Interviewer: What is the target, and where does the binder sit on it?

Designer: It is the ribosomal silencing factor RsfS from Calditerrivibrio nitroreducens. The binder, a nanobody, is modelled against a site made of strands, loops and helical segments. Every structure and outcome here is computed, with nothing measured.

Interviewer: The target sequence is: MIEEVLRKIKEKLLEKMAENVVIYKIKEVSSIADYLIICTGNSDTHIKSLADYAEEVCKEQNLTKLKDEGYGISRWVCIDFGSILIHIMGKQEREYYKLESIWGACDKVEV

The starting nanobody is: QVQLQESGGGLVQAGGSLRLSCAASGNTLSGYDVGWYRQAPGKEREFVAAITSKGVTNYADSVKGRFTISRDNAKNTVYLQMNSLKPEDTAVYYCASNFWRYWGQGTQVTVSS

In silico complex, binder last:
């Protein structure tokens, strides 16, 4: 059920040329979501496009967007779908901010 | 929207201690994961410590045993207790949560020999 949703999001992001798509299971350590998806886009336009596609897939899966940040022209978009949190970042920004370090002990999810 | 403000930095001699605060406004921190990062001049920003909304902590190897991160949800604040400070701990320290796109001005920590 949730694994199928995660798989659909990941497959769409990869189809649209997202790089380094990683899924963390954060439910046991965080209240903000059950799963975190992070991926890399290569330009502001690509990052926005990936966000649009992720939102489209989530809507098809009956997930309601609760809020977003950076959805305009940005090197970093974050979208909150309740149980799933999605970060889409430029490569330089992802390396610079090192957000994944916060969840360093969390399991990665293979779907 | 959560706004985070760092405080508690300053000048301290090696071996000394400081406690940094990351206070939130605009919303509660209790549902958010918070990390501390630092950046020295000419170096990459590096992870220091994090505490999740459920209280799980994680530390960079360079600070384990010397730094302790904690949260006080009643005060809407996350703390970084820094003990046994070394000159190499000199940096601007930043806190951040799950929905951050930019870093504020941070708080300067300077450790003199």

Numbering runs sequentially along each chain, with no antibody scheme. In the first trial, is the binder mutation F99L a gain, a loss or neutral for binding?

Designer: Neutral, as predicted, so the starting design stays. In CDR3, Phe99 lies against target Ile32, Lys67, Cys78, Asp80 and Leu85. Leucine keeps the nonpolar partners and loses the charged ones, suggesting that the ring's extra reach adds little.

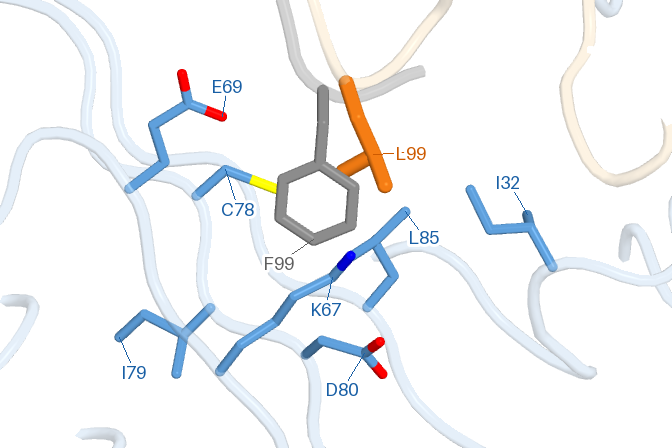
F99L near target Ile32, Cys78 and Leu85, with the old side chain gray, the new one orange and target residues blue. Throughout, dashed lines are the polar contacts of just the one model drawn; the discussion ignores those that don't recur across predictions.

Interviewer: Choose a label for S53F with N98Y: beneficial, detrimental or neutral.

Designer: Detrimental in the prediction. Binder Ser53 hydrogen-bonds to target Ser31, and the backbone of binder Asn98 to target His87. With both aromatics, the nanobody cannot be placed reliably, so neither mutation can be singled out.

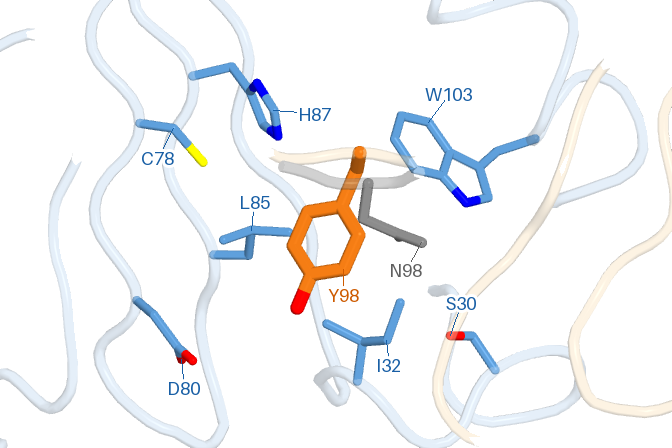
N98Y among target Ile32, His87 and Trp103.

Interviewer: What does N98L do to binding?

Designer: It leaves predicted binding about unchanged and is not kept. Leucine touches target Leu99 and Ile102, but the backbone bond to target His87 goes, as does binder Arg101's bond to target Ser74. These changes may cancel.

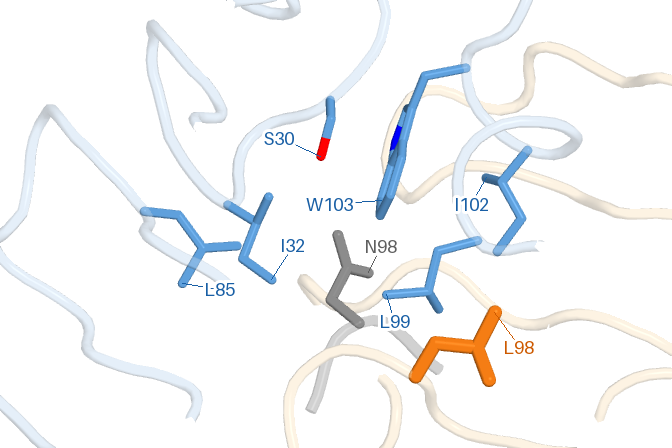
N98L beside target Leu99 and Ile102.

Interviewer: Is T52L a gain, a loss or neutral?

Designer: A predicted gain, and it is carried forward. In CDR2, Thr52 touches target Val29 and hydrogen-bonds to its backbone. Leucine gives up that bond but spans target Val29, Ile102 and Trp103. Covering this hydrophobic patch between loop and helix probably outweighs the lost bond.

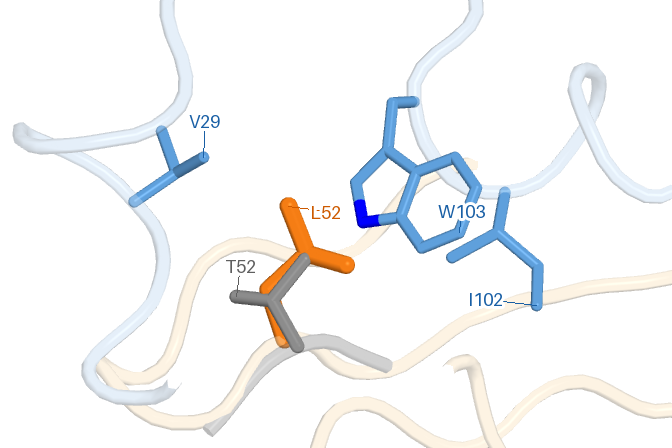
T52L with target Val29, Ile102 and Trp103.

Interviewer: On that design, is F99R beneficial, detrimental or neutral?

Designer: Neutral by prediction, so phenylalanine stays. Where the ring rests against target Glu69 and Asp80, arginine forms salt bridges, still touching target Leu85. It also brings its positive charge close to target Lys67, which may offset the attraction.

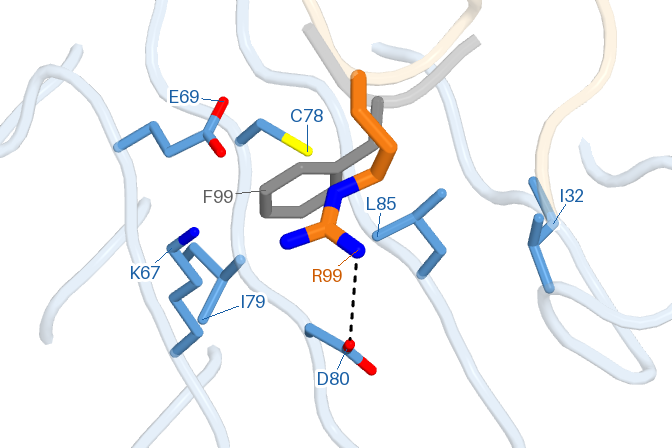
F99R near target Lys67, Glu69 and Asp80.

Interviewer: Explain what S53Q does.

Designer: It impairs predicted binding. Glutamine keeps serine's hydrogen bond to the backbone of target Ser31, adds one to that side chain and touches target Ser30. The contacts look richer and do not explain the loss.

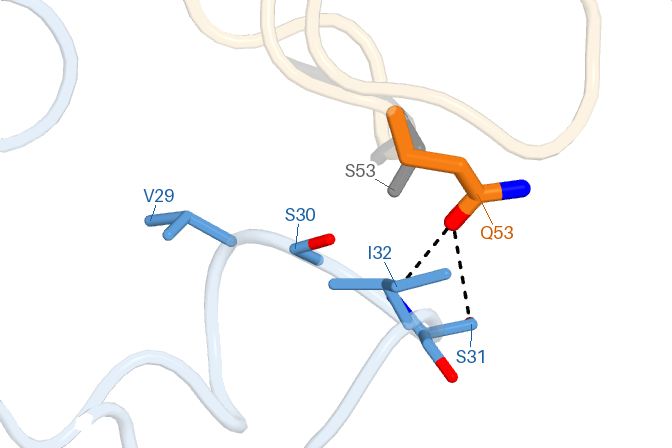
S53Q beside target Ser30 and Ser31.

Interviewer: With binder Leu52 present, is F99L a gain, a loss or neutral?

Designer: Again predicted neutral, and not adopted. Of the ring's target partners, now Lys67, Glu69, Cys78, Asp80 and Leu85, leucine retains only Leu85. This position seems tolerant.

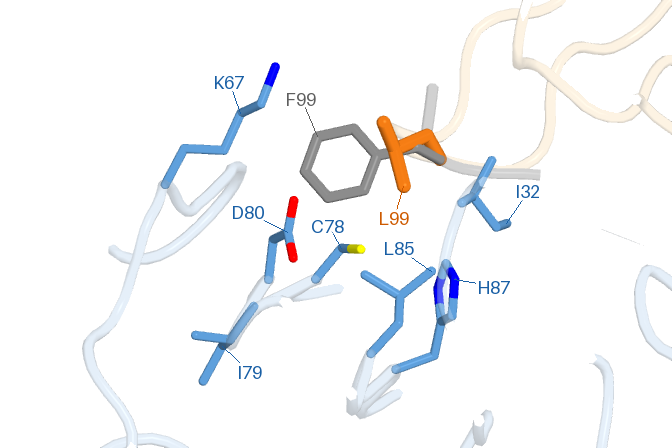
F99L near target Cys78, Asp80 and Leu85.

Interviewer: Which label suits N98G: beneficial, detrimental or neutral?

Designer: Beneficial in the model, giving the best design so far. Glycine sheds asparagine's contacts with target Ile32 and Trp103 but keeps the backbone bond to target His87. Binder Asp33 now rests against target Trp103, and binder Arg101 against target Gly70. Removing the side chain may let its neighbours settle closer.

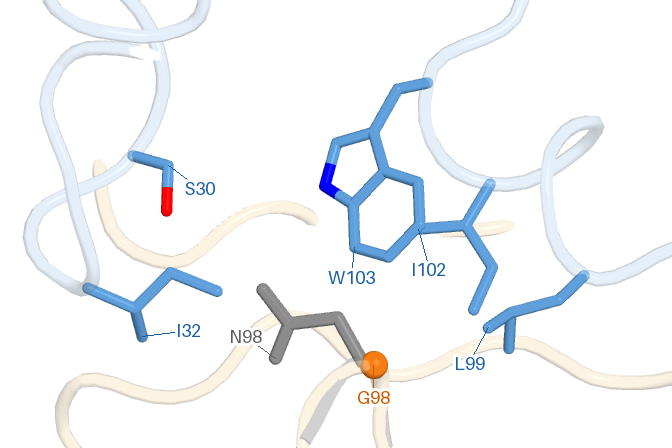
N98G with target Ile32, Ile102 and Trp103.

Interviewer: How does G35I affect binding?

Designer: It greatly impairs predicted binding. Gly35, in CDR1, only grazes target Ile102. Isoleucine presses against it, but binder Tyr37 loses its hydrogen bond and packing with target Lys98, and binder Asp33 its packing on target Trp103. The added bulk may wedge the surfaces apart.

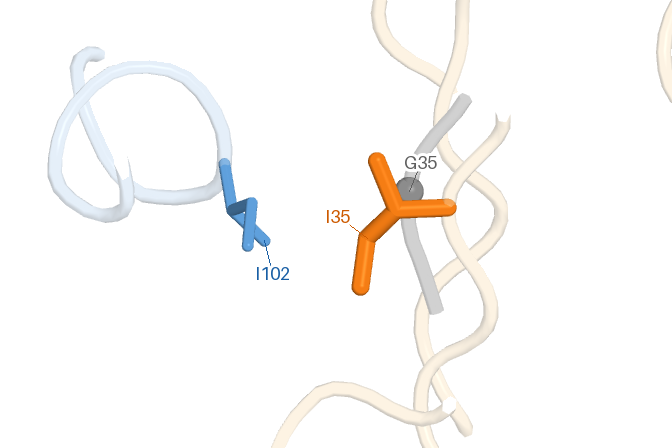
G35I beside target Ile102.

Interviewer: Label G98S as gain, loss or neutral.

Designer: Neutral, as computed, so glycine remains. Serine preserves the backbone bond to target His87 and adds contact with target Trp103. A small side chain apparently fits here without offering an advantage.

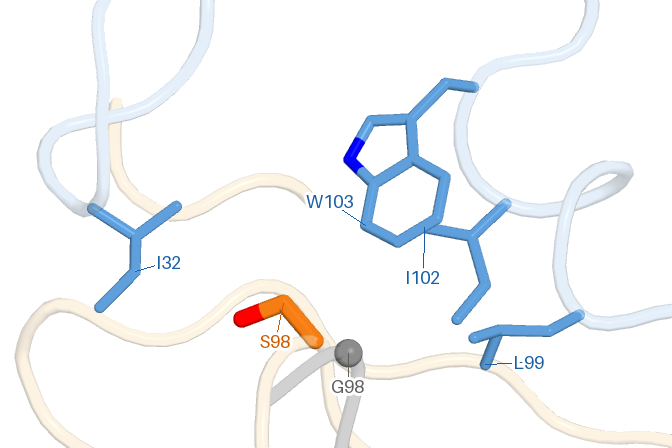
G98S near target Ile32 and Trp103.

Interviewer: Is Y32D with W100H beneficial, detrimental or neutral?

Designer: Predicted beneficial, and both are carried forward. In CDR1, Tyr32 lies against target Ile32 and hydrogen-bonds to target Lys67, whereas aspartate merely brushes Ile32. In CDR3, Trp100 hardly reaches target Glu69, while histidine hydrogen-bonds to it and packs against it and Lys67.

Binder Asp33 and Phe99 also gain contact with target Ile32, and Phe99 makes a backbone bond to target Lys67 while leaving target Cys78. The smaller, polar histidine may suit this charged strand, but neither mutation is tested alone.

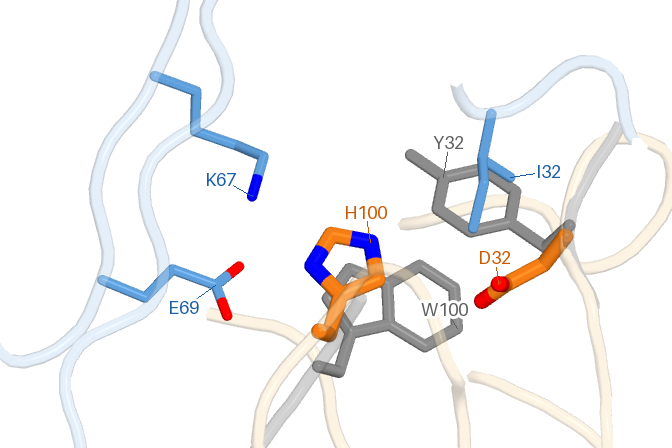
W100H and Y32D with target Ile32, Lys67 and Glu69.

Interviewer: What do S30Y and G31I do together?

Designer: They leave expected binding about the same, and neither is kept. Binder position 30 has no lasting target contact either way, and position 31 still only skims target Ser31 and Ile32. Target Ser31 loses its side-chain bond to binder Ser53 and its packing with binder Lys54, at no evident cost.

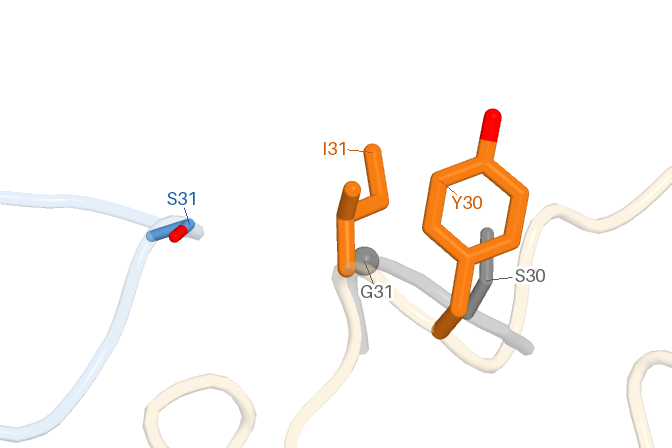
G31I and S30Y shown with target Ser31.

Interviewer: G35S with R101E: gain, loss or neutral?

Designer: A large predicted loss. Binder Arg101 lies along target Glu69, Gly70 and Trp76, with hydrogen bonds to Glu69 and Trp76. Glutamate loses those bonds, touches target Tyr71 and puts negative charge beside Glu69. Meanwhile, binder Ser35 presses on target Ile102, and binder Tyr37 trades packing on target Lys98 and a bond to Leu99 for a bond to Tyr97. Repulsion, crowding or both could be responsible.

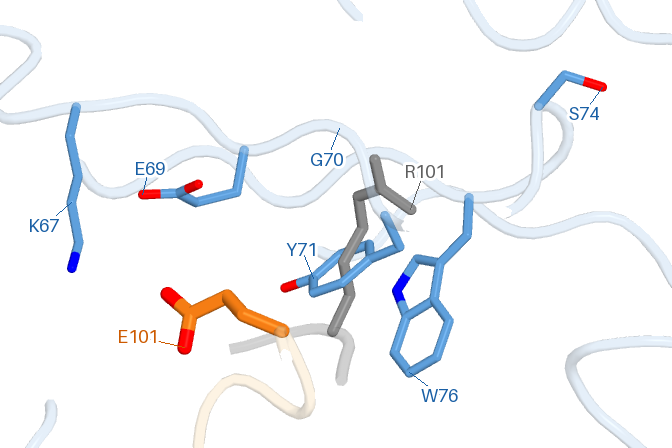
R101E near target Glu69, Tyr71 and Trp76.

Interviewer: Would you call G35L beneficial, detrimental or neutral?

Designer: Strongly detrimental in the prediction. Leucine meets target Ile102 more fully than glycine does, and the nanobody shifts. Binder Tyr37 moves from target Lys98 to Tyr97, and binder Asp33 loses its hydrogen bond to target Trp103. As with isoleucine, there seems to be too little room.

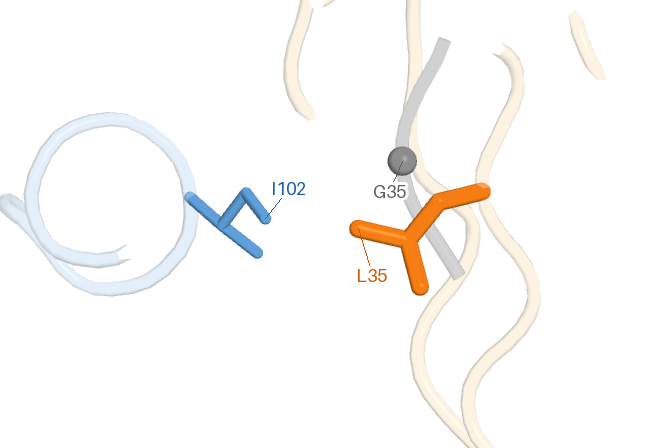
G35L beside target Ile102.

Interviewer: What does G31I do alone?

Designer: It makes little difference to predicted binding, so glycine stays. Isoleucine, like glycine, scarcely reaches target Ser31 and Ile32, so it probably buries little surface. Binder Ser53 and Lys54 lose the same contacts as when S30Y accompanies it.

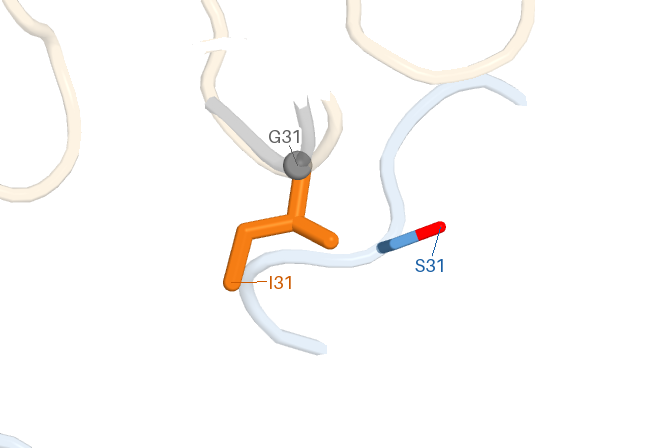
G31I near target Ser31.

Interviewer: And S30Y alone: gain, loss or neutral?

Designer: Neutral in the model, and not kept. Neither serine nor tyrosine engages the target steadily from this CDR1 position, so the ring has no apparent partner.

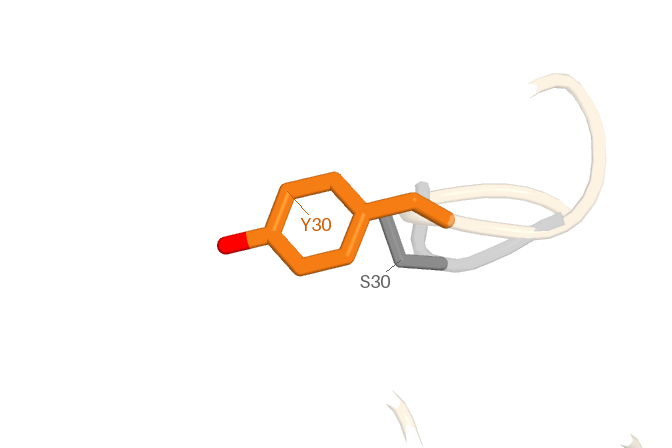
S30Y, with no target residue close enough to draw.

Interviewer: Choose for K54Y: beneficial, detrimental or neutral.

Designer: Predicted to be strongly detrimental. In CDR2, Lys54 runs along target Val29, Ser30 and Ser31 and hydrogen-bonds to the backbone of target Lys27 and Val29. The tyrosine variant has no dependable placement. A rigid ring may be unable to follow this loop as flexible lysine does, but that is conjecture.

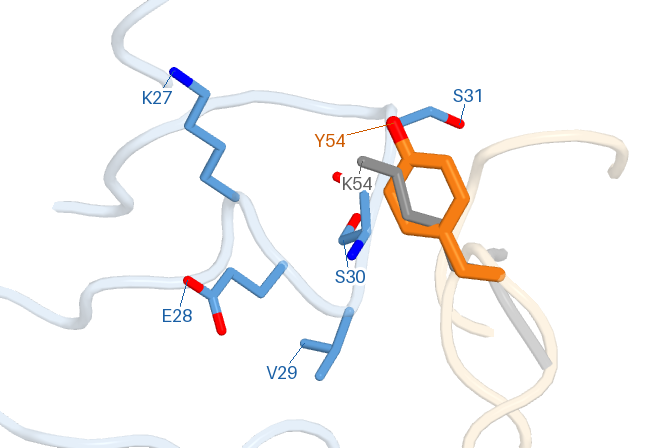
K54Y laid onto the earlier design's pose, beside target Lys27, Val29 and Ser31.

Interviewer: Explain the effect of L52F.

Designer: It weakens predicted binding. Phenylalanine keeps leucine's target partners, Val29, Ile102 and Trp103, and reaches Cys106 too. However, binder Ser53 and Lys54 lose contacts with target Ser31, and binder Phe99 loses its backbone bond to target Lys67. The ring may overfill a space that leucine fits.

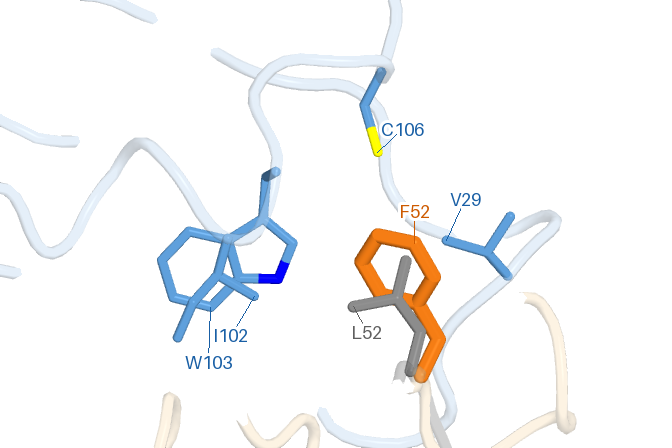
L52F with target Val29, Ile102, Trp103 and Cys106.

Interviewer: Is G31N with G35D a gain, a loss or neutral?

Designer: A large computed loss. Binder Asn31 gains a backbone hydrogen bond to target Ser31, but binder Asp35 sets a charge against hydrophobic target Ile102. Binder Tyr37 loses its bonds to the backbone of target Lys98 and Leu99. The earlier trials make position 35 the likelier cause, though this pair does not isolate it.

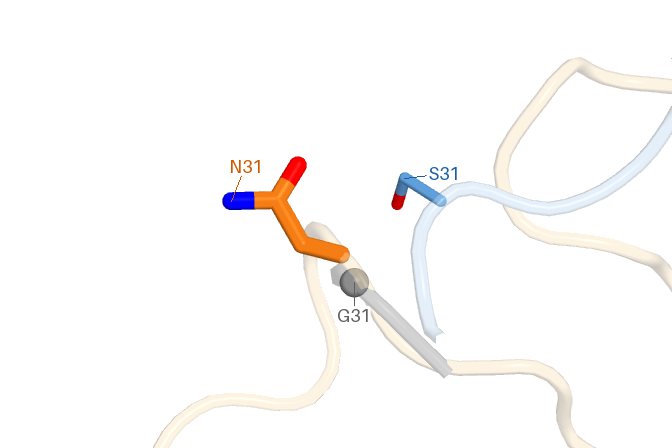
G31N beside target Ser31.

Interviewer: Which design is best overall?

Designer: The one carrying T52L, N98G, Y32D and W100H. Its predicted binding is far better than the start's, and its interface is modelled with confidence. Its sequence is: QVQLQESGGGLVQAGGSLRLSCAASGNTLSGDDVGWYRQAPGKEREFVAAILSKGVTNYADSVKGRFTISRDNAKNTVYLQMNSLKPEDTAVYYCASGFHRYWGQGTQVTVSS

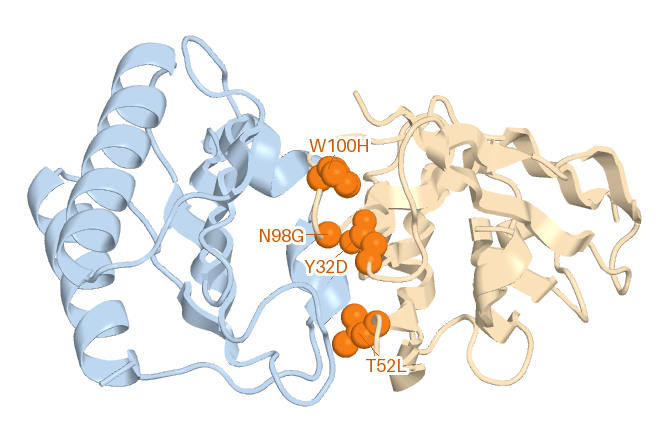
The whole final complex, with the target pale blue, the binder pale orange and side chains that differ from the start as orange spheres.

Interviewer: What does this target want from a binder?

Designer: The predictions favor a medium-sized hydrophobic residue at binder position 52, where leucine covers target Val29, Ile102 and Trp103 and outperforms both threonine and phenylalanine. Beside it, they favor keeping Ser53 and Lys54 to hydrogen-bond with the target loop.

In CDR3, they favor glycine or serine at 98, with the backbone bonded to target His87. Position 99 accepts phenylalanine, leucine or arginine in the backgrounds tried. Binder His100 and Arg101 engage target Glu69, although histidine is supported only together with binder Asp32.

They also favor glycine at binder position 35, which appears to let binder Asp33 reach target Trp103 and framework Tyr37 reach target Lys98 and Leu99. Framework Glu44 and Arg45, never varied, add a salt bridge to target Lys98 and a hydrogen bond to target Tyr96.

The predictions argue against a side chain at 35, glutamine at 53, tyrosine at 54 and, less certainly, negative charge at 101. Here, an added contact seems useful only when the surrounding interface can stay in place.